# Editing an antibody Fv against an iron-sulfur cluster assembly accessory protein

The target is an iron-sulfur cluster assembly accessory protein.

Target sequence: MSIKVTDNAFKRVDELIKLESNPSLVLRVVVDGGGCSGFVYNYALVSSNDITKDDCIIEKDNIKVVIDEISQQLMVDCIIDFIEELGSSYFEIRNPLAKNKCGCGNSFSV

Starting Fv: VH: QVQLVQSGAEVKKPGASVKVSCKASGYTFTFYLMHWVRQAPGQGLEWMGYILAFIDITKYNEKFKGKATMTSDTSASTAYMELSSLRSDDTAVYYCARPKSWYRSGIYWGQGTTVTVSS VL: DIVMTQSPSTLSASVGDRVTITCKASQSTRYGPAWYQQKPGKAPKLLISDASTLESGVPSRFSGSGSGTEFTLTISSLQPDDFATYFCQQVHGYVLTFGQGTKLEIK

The two are predicted to dock like this:
């Protein structure tokens, strides 16, 4: 499974964990069903206790991004990045499986 | 609106097999998990497993491995659950169920299919 | 897998009573459980999702609460239609687990 997380994305996760003052937090990335365009991405900080044996864990400097077994198969060769622009900042997923994205980047169609 | 319409009641003899269908409408079938849940007479609800048709992935509760086989026909928006080598203790109501979200609680239920196994 | 332990197994009550049903999870999860009502011969009916979110069309006498590992369903003033079996349900790693049920009977 070849899912990559950029340094910008890891840096942002570290910032979010520090804001919560809870070093046991990890970023969970989920592909969920629904939406008019097929699938949607969801991001959440969760306790490390939420991790299951079937999760993929991508780690740098003790910062973890976790992806469940179904989402892994929908995110093959994805790159998880964090984008900062004037007036906005957001996680972005570049997904080779996606044929279309919505304007916000939170959903994709296949 | 989401609808799950299951096939009708079945009466089978021990040793036979049965295939229950669940036709979905009101959403794009291939993009959502479908669970199967059983309820034996006078008993609680037991999760049997799920299927996601888009990537052809299934997961079974260990109790039902070898007993149940979950498949789907995406062109017909229909999930199937087949039970093999039926025994009297397979008598139950079988539900298909689509979660509202894969990680959050809350389920849209089919109406149930009663399977009765008797001599 | 998460184990959902529900209590009591049977509850006898009268119309107008306030009743509380408890469900304990074997570990914390990010999202709270659902609660269902089931009458004989019928599919379960969703009452509450995510611990406390009341489903559309469900009377306001039903409420859910709790966090961490302990959750409750409360019916503030029982009506005749409320005598049924109630289940909690959790999801973790796509696996659904159900409490064993509480049969609410007329006293």
């Amino acid at each position: 499974m070849s899912i990559k997380v950029t340094d910008n994305a890891f840096k942002r996760v570290d910032e979010l964990i520090k804001l919560e003052s809870n070093p046991s937090l990890v970023l969970r990335v989920v592909v969920d069903g629904g939406g008019c365009s097929g699938f949607v991405y969801n991001y959440a900080l969760v306790s490390s206790n939420d991790i299951t044996k079937d999760d993929c864990i991508i780690e740098k400097d003790n910062i973890k991004v976790v992806i469940d077994e179904i989402s892994q198969q929908l995110m093959v060769d994805c790159i998880i990045d964090f984008i900062e622009e004037l007036g906005s900042s957001y996680f972005e997923i570049r997904n080779p499986l996606a044929k279309n994205k919505c304007g916000c980047g939170n959903s994709f169609s296949v | 609106q989401v609808q799950l319409v299951q096939s009708g009641a079945e009466v089978k003899k021990p040793g036979a097999s049965v295939k229950v269908s669940c036709k979905a409408s009101g959403y794009t079938f291939t993009f959502y998990l479908m669970h199967w849940v059983r309820q034996a007479p006078g008993q609680g609800l037991e999760w049997m497993g799920y299927i996601l048709a888009f990537i052809d992935i299934t997961k079974y509760n260990e109790k039902f491995k070898g007993k149940a086989t979950m498949t789907s026909d995406t062109s017909a928006s229909t999930a199937y659950m087949e039970l093999s080598s039926l025994r009297s203790d397979d008598t139950a109501v079988y539900y298909c169920a689509r979660p509202k979200s894969w990680y959050r609680s809350g389920i849209y239920w089919g109406q149930g299919t009663t399977v009765t196994v008797s001599s | 897998d998460i184990v959902m332990t529900q209590s009591p197994s049977t509850l006898s009550a009268s119309v107008g009573d306030r009743v509380t049903i408890t469900c304990k999870a074997s570990q914390s999860t990010r999202y709270g459980p659902a609660w269902y009502q089931q009458k004989p011969g019928k599919a379960p009916k969703l009452l509450i999702s995510d611990a406390s979110t009341l489903e559309s069309g469900v009377p306001s006498r039903f409420s859910g609460s709790g966090s961490g590992t302990e959750f409750t369903l409360t019916i503030s003033s029982l009506q005749p239609d409320d005598f049924a079996t109630y289940f909690c349900q959790q999801v973790h790693g796509y696996v659904l687990t159900f409490g064993q049920g509480t049969k609410l009977e007329i006293k």

The site on the target includes strand residues V30 to G34 and F39, loop residues D68 and V110, and helical residues I70, Q73 and L74. It mixes hydrophobic side chains, glycines and acidic groups.

Every structure and binding outcome here comes from computation, with nothing measured. Numbering is sequential along each chain. Each mutant is made from, and compared with, the best design so far, called the template.

## Light-chain Y94H

Light-chain Y94, in CDR-L3, hydrogen-bonds to target D68 and rests against D68 and I70. The Y94H mutant looks like a predicted improvement and becomes the template. Histidine keeps these contacts, so its smaller ring may simply fit better. Elsewhere, the heavy chain gains contact with target C36, S37 and I70 and loses its hold on G34.

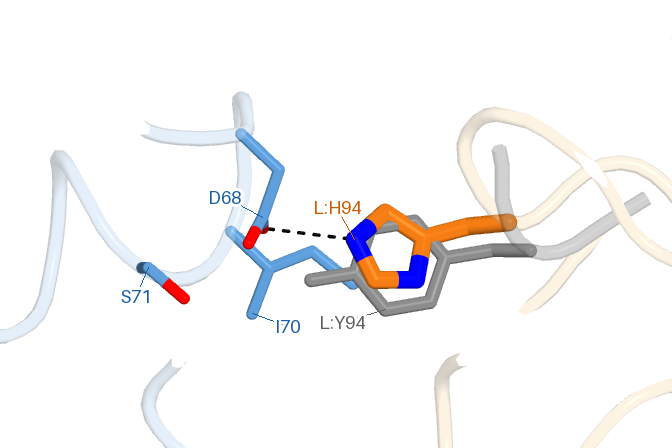
Light-chain Y94H near target D68, I70 and S71, with the old side chain gray, the new one orange and target residues blue. Each close-up shows one of several predicted models, with close polar atoms joined by dashes; some don't hold up in repeat predictions, and the text doesn't count them.

## Light-chain H94W

Tryptophan replaces the histidine that contacts target D68 and I70. Predicted engagement falls far below the template's, and no reliable binding arrangement emerges. The fused rings are probably too bulky here.

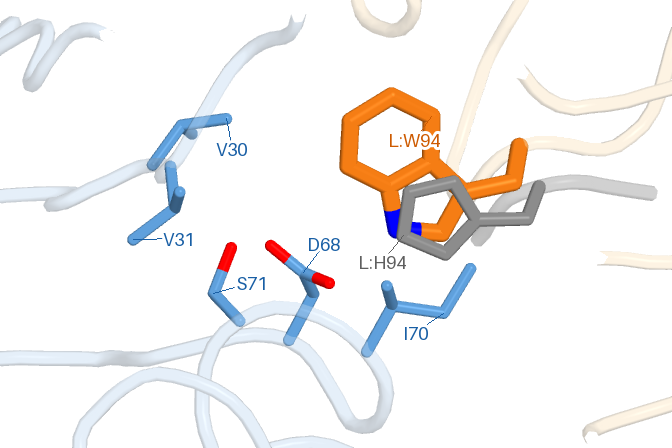
Light-chain H94W near target V30, D68 and I70.

## Heavy-chain T28D

Heavy-chain T28, in CDR-H1, touches target C36 and hydrogen-bonds to its backbone. With T28D, the modelled association seems to hold, and the template is unchanged. Aspartate finds no lasting contact, suggesting that the C36 bond is dispensable.

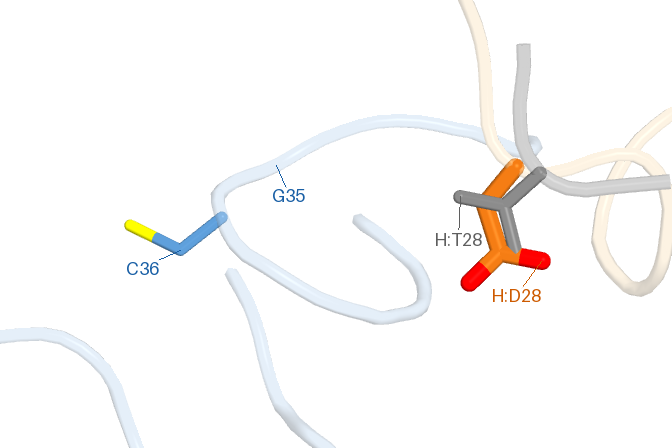
Heavy-chain T28D near target G35 and C36.

## Heavy-chain W102M

Heavy-chain W102, in CDR-H3, lies across target V31, D32, F39, I70 and L74. Honestly, the W102M mutant looks like a wash in the prediction, and it is not kept. Methionine touches only target D32 and I70, with its backbone hydrogen-bonded to D32. The full breadth of tryptophan appears unnecessary.

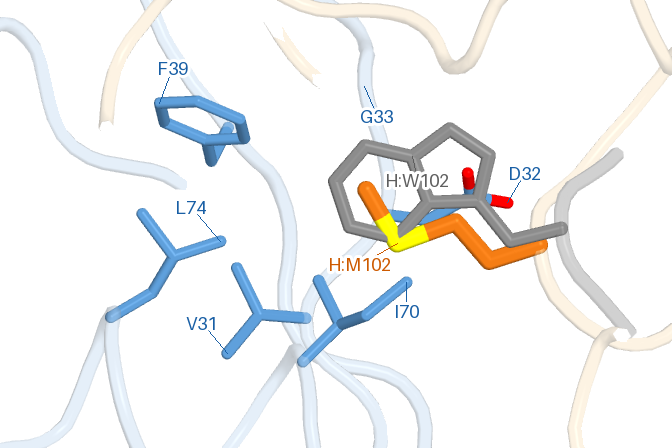
Heavy-chain W102M near target D32, F39, I70 and L74.

## Heavy-chain I55F

Heavy-chain I55, in CDR-H2, leans on target Q73 and L74. The edit reduces predicted engagement, so isoleucine stays. The mutant cannot be placed on the target with confidence, possibly because a rigid ring crowds the helix.

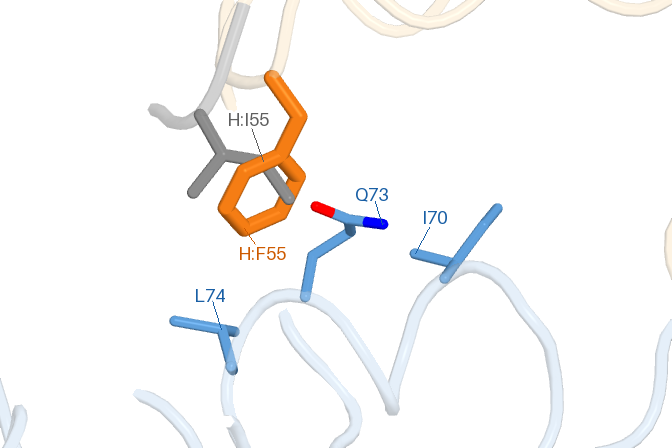
Heavy-chain I55F near target I70, Q73 and L74.

## Heavy-chain Y103K

Heavy-chain Y103, in CDR-H3, covers target V30, D32 and N42. With Y103K, the computed association seems to deteriorate sharply, and the edit is dropped. The complex is left poorly defined. A positive charge might suit target D32, but flexible lysine probably cannot replace a flat ring against the strand.

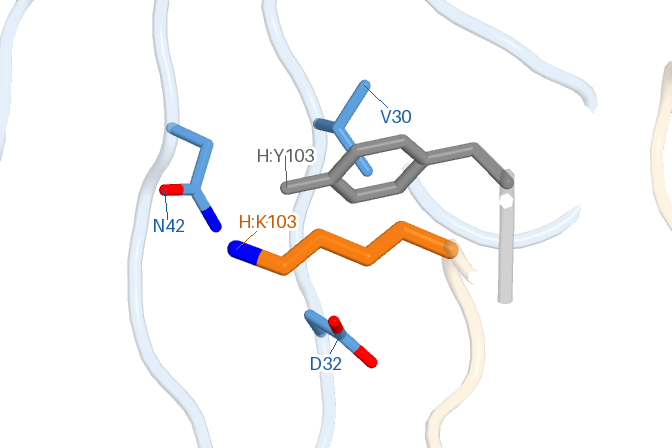
Heavy-chain Y103K near target V30, D32 and N42.

## Heavy-chain T28V, S101D and Y103L

Heavy-chain T28 bonds to target C36, heavy-chain S101 in CDR-H3 grazes target D32, and heavy-chain Y103 meets target V30, D32 and N42. This mutant looks like a large step backward in predicted binding and is discarded. No dependable arrangement emerges. Repulsion between the new aspartate and target D32 is plausible, as is a cost from losing the ring, but the edits cannot be separated.

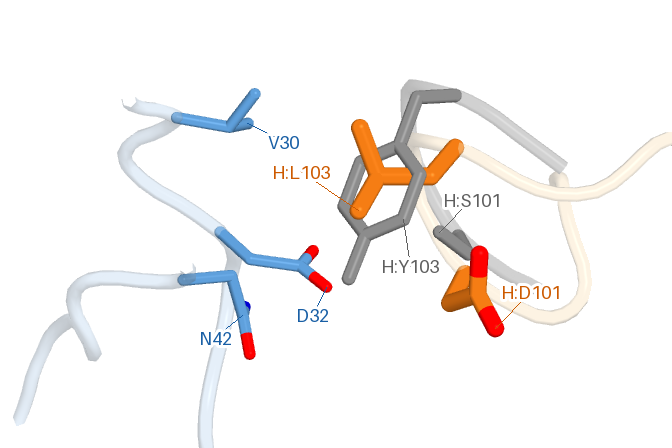
Heavy-chain Y103L and S101D near target V30, D32 and N42.

## Heavy-chain S101H

Histidine replaces the serine that just brushes target D32. Predicted engagement improves, and this mutant becomes the template, with light-chain H94 retained. Histidine also makes only marginal contact with target D32, so the contacts do not explain the gain.

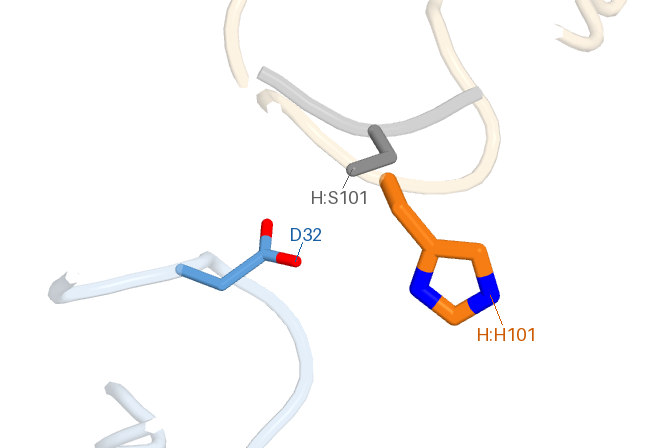
Heavy-chain S101H near target D32.

## Heavy-chain H101S and Y103L, light-chain H94Y

In this template, heavy-chain H101 skims target D32, heavy-chain Y103 lies on target R28, V30 and D68, and light-chain H94 meets target D68 and I70. With these edits, the modelled association seems to weaken greatly, and the template stands.

Serine hydrogen-bonds to target D32, tyrosine to D68, and leucine touches V30, D32 and N42. The light chain loses contact with target V46 and a bond to the D50 backbone. Undoing both earlier gains may contribute, which leaves leucine's share unclear.

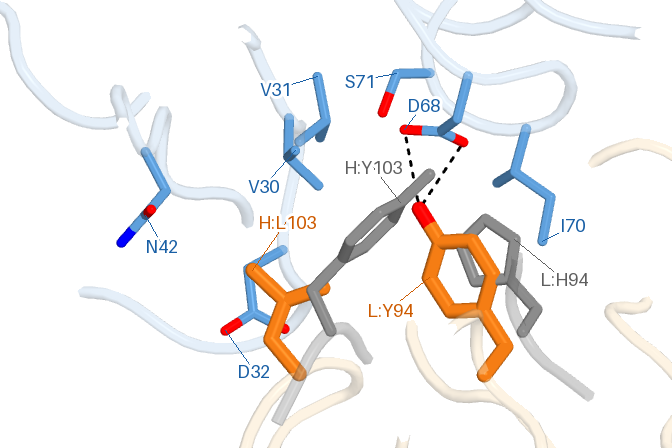
Heavy-chain Y103L and light-chain H94Y near target V30, D32, D68 and I70.

## Light-chain H94Y

Here the only change is to the histidine against target D68 and I70. The H94Y mutant looks like a predicted step backward, so histidine stays. Tyrosine adds a hydrogen bond to target D68 and reaches E69, but heavy-chain F31 loses target S37 and G38. The larger ring may shift how the Fv sits.

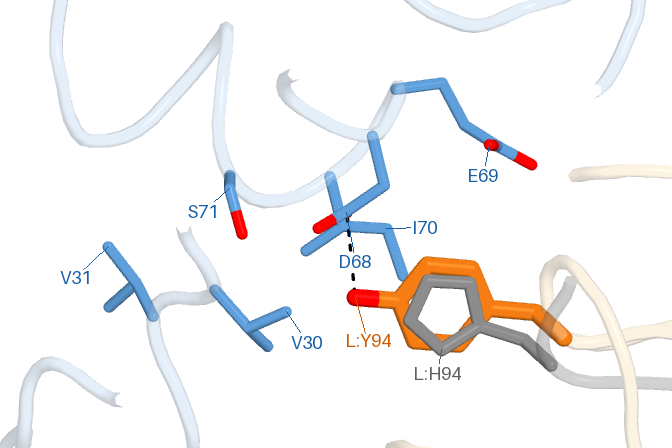
Light-chain H94Y near target D68, E69 and I70.

## Heavy-chain F31N

Heavy-chain F31, in CDR-H1, spans target S37, G38, F39 and V110. The effect on computed engagement is a reduction, and the edit is dropped. Asparagine retains only target G38 and F39. The lost nonpolar coverage seems to outweigh new heavy-chain contacts with target Q73 and D32.

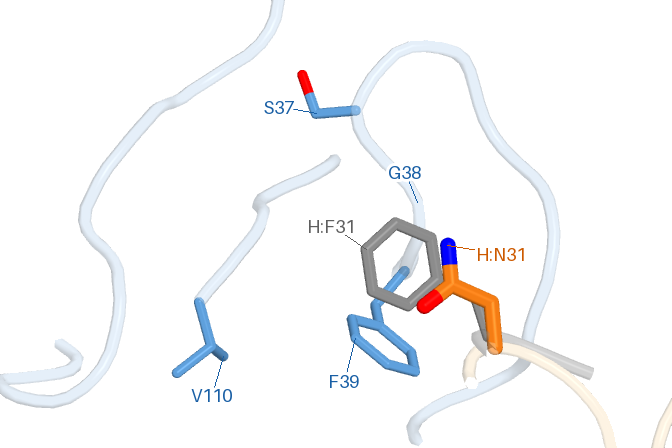
Heavy-chain F31N near target S37, G38, F39 and V110.

## Heavy-chain Y50N

Heavy-chain Y50, in CDR-H2, rests on target I70. With Y50N, the predicted association seems to hold, and the template stays. Asparagine has no persistent partner, while the light chain trades a hydrogen bond to target D50 for one to D68. This ring apparently contributes little.

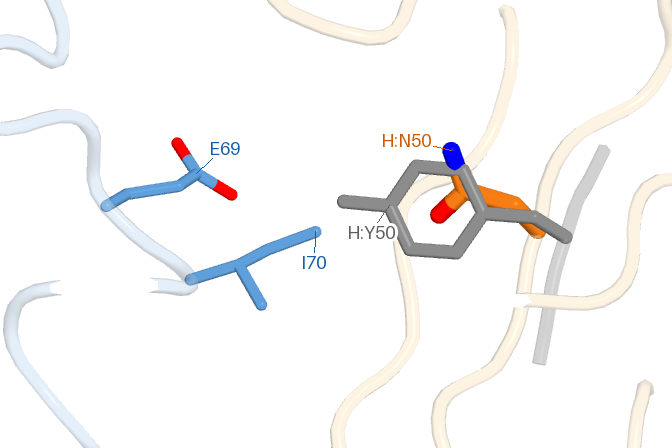
Heavy-chain Y50N near target E69 and I70.

## Heavy-chain F54L

Heavy-chain F54, in CDR-H2, sits among target F39, L74 and V110. The F54L mutant looks like a major setback in predicted binding and is not kept. Leucine reaches only target F39, and among other shifts heavy-chain F31 loses target S37 and V110. Bridging this hydrophobic patch probably takes an aromatic ring.

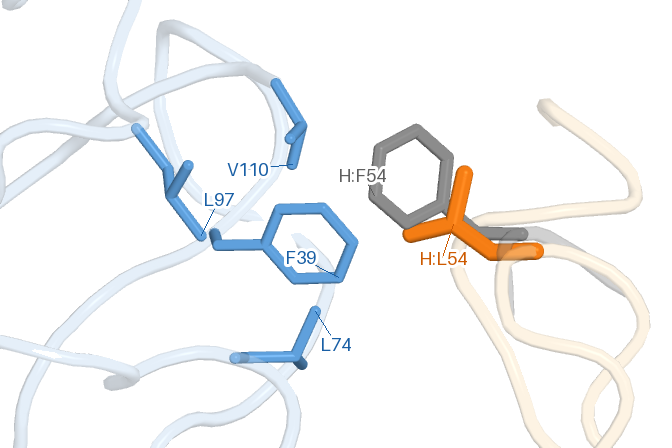
Heavy-chain F54L near target F39, L74, L97 and V110.

## Heavy-chain F31Y

This edit adds a hydroxyl to the ring lying on target S37, G38, F39 and V110. Modelled engagement is reduced, so phenylalanine stays. Tyrosine loses target S37 and V110, although light-chain H94 gains a bond to target D68. The hydroxyl may be hard to accommodate on this surface.

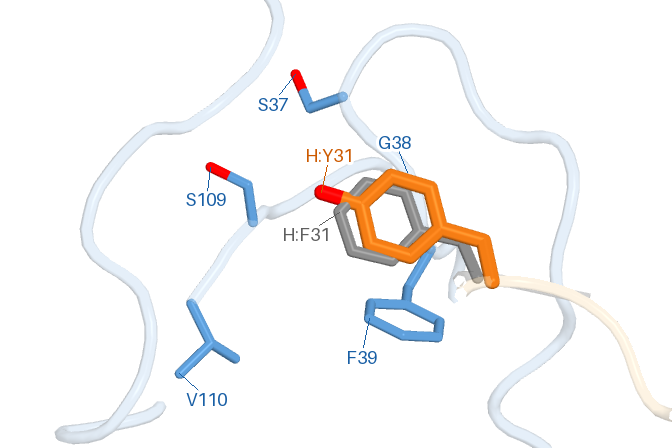
Heavy-chain F31Y near target S37, G38, F39 and V110.

## Heavy-chain Y50F

This edit removes the hydroxyl from the ring beside target I70. With Y50F, the computed association seems about the same, and the template is retained. Phenylalanine still touches target I70, and the hydroxyl appears optional.

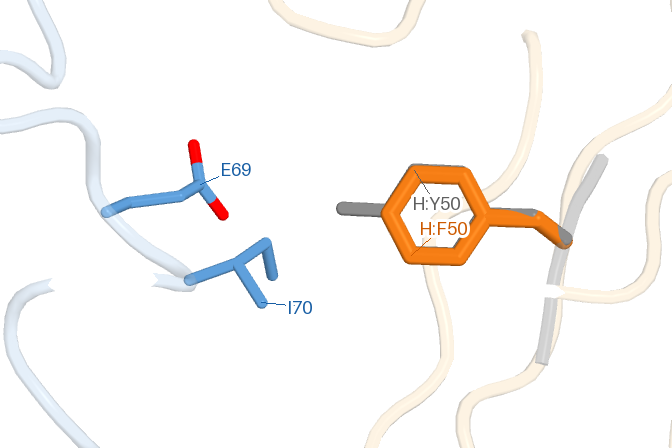
Heavy-chain Y50F near target E69 and I70.

## Heavy-chain F31E

Glutamate replaces the ring covering target S37, G38, F39 and V110. The F31E mutant looks like a step backward in the prediction and is set aside. Glutamate touches only target G38, though heavy-chain I57 gains target Q73. A carboxylate likely suits this largely nonpolar patch poorly.

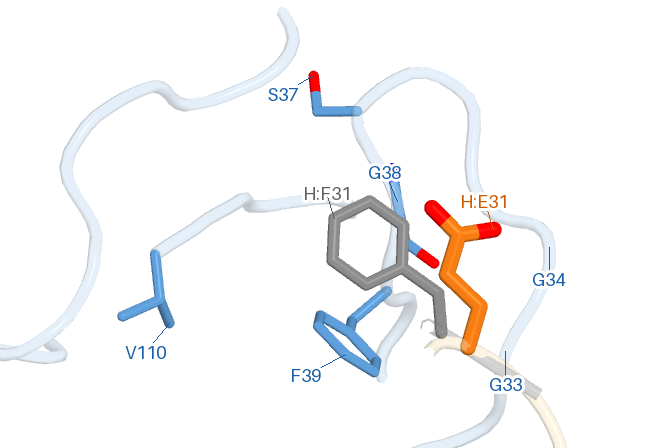
Heavy-chain F31E near target S37, G38, F39 and V110.

## Heavy-chain F54Y, I55A and W102F

Heavy-chain F54 meets target F39, L74 and V110, and heavy-chain I55 meets target Q73 and L74. Heavy-chain W102 covers target V31 to G33, F39, I70 and L74, with its backbone bonded to D32. Together the edits improve predicted engagement, and this mutant becomes the template.

Tyrosine keeps the old ring's contacts and adds target L97. Alanine has no stable contact, while heavy-chain I57 picks up target Q73. Phenylalanine retains target D32, G33, I70 and the backbone bond, and heavy-chain H101 gains a hydrogen bond to target D32. The smaller side chains may let the loops settle, but no single edit can be credited.

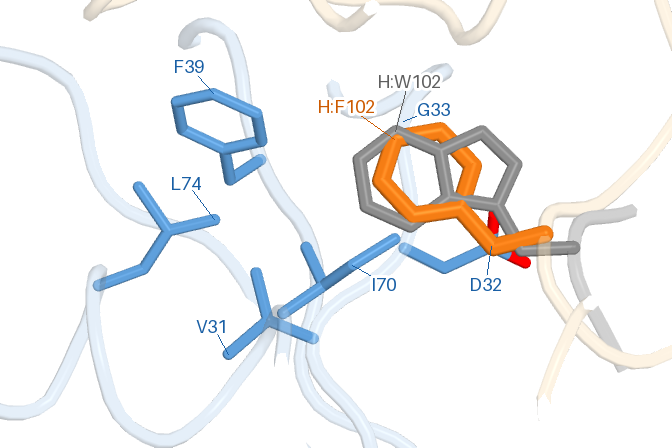
Heavy-chain W102F near target D32, G33, F39 and I70.

## Heavy-chain Y54L

Heavy-chain Y54 bridges target F39, L74, L97 and V110. With Y54L, the predicted association seems to deteriorate severely, so tyrosine stays. The mutant has no trustworthy placement. As with F54L, leucine probably lacks the reach and flat face of a ring.

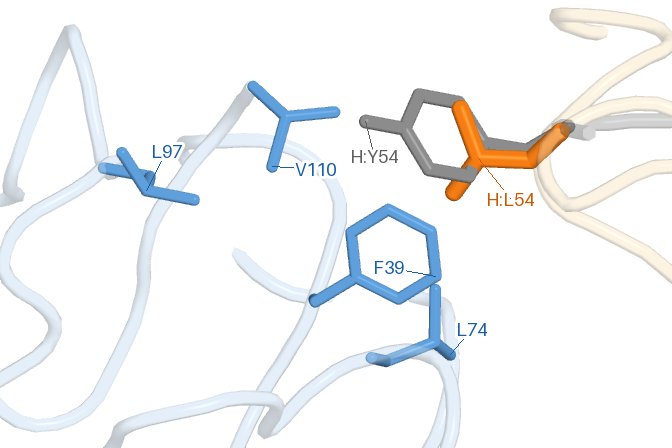
Heavy-chain Y54L near target F39, L74, L97 and V110.

## The resulting design

The best design carries light-chain Y94H and heavy-chain F54Y, I55A, S101H and W102F. Its predicted binding is far better than that of the starting Fv, with moderate confidence in the modelled interface.

Final Fv: VH: QVQLVQSGAEVKKPGASVKVSCKASGYTFTFYLMHWVRQAPGQGLEWMGYILAYADITKYNEKFKGKATMTSDTSASTAYMELSSLRSDDTAVYYCARPKHFYRSGIYWGQGTTVTVSS VL: DIVMTQSPSTLSASVGDRVTITCKASQSTRYGPAWYQQKPGKAPKLLISDASTLESGVPSRFSGSGSGTEFTLTISSLQPDDFATYFCQQVHGHVLTFGQGTKLEIK

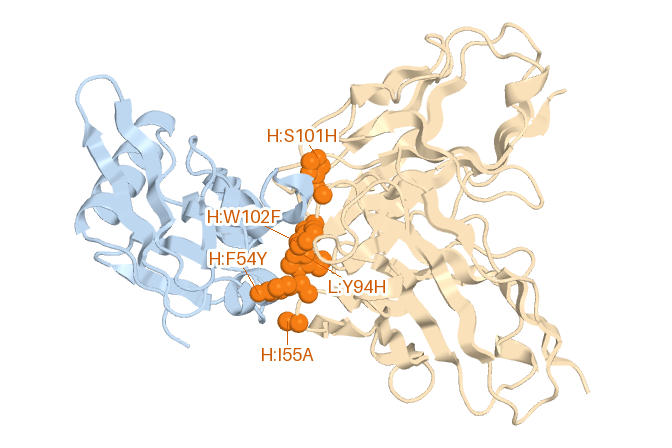
The whole final complex, with the target pale blue, the binder pale orange and side chains that differ from the start as orange spheres.

## What this target wants from a binder

The predictions favor aromatic rings on the hydrophobic surface around target F39 and V110: phenylalanine at heavy-chain 31, and phenylalanine or tyrosine at heavy-chain 54. They also favor keeping heavy-chain Y103 over target V30. Near the acidic residues they prefer histidine, at light-chain 94 beside target D68 and at heavy-chain 101 beside target D32.

Heavy-chain 102 accepts several sizeable hydrophobic side chains that preserve contact with target D32 and I70. Heavy-chain 28 and 50 tolerate the single edits tried, and alanine is acceptable at heavy-chain 55, at least alongside F54Y and W102F.

The predictions disfavor leucine at heavy-chain 54, polar or charged groups at heavy-chain 31, lysine at heavy-chain 103, phenylalanine at heavy-chain 55 and rings larger than histidine at light-chain 94. Extra hydrogen bonds appear even in mutants with weaker predicted binding, so preserving the fit of the key rings looks like the better guide.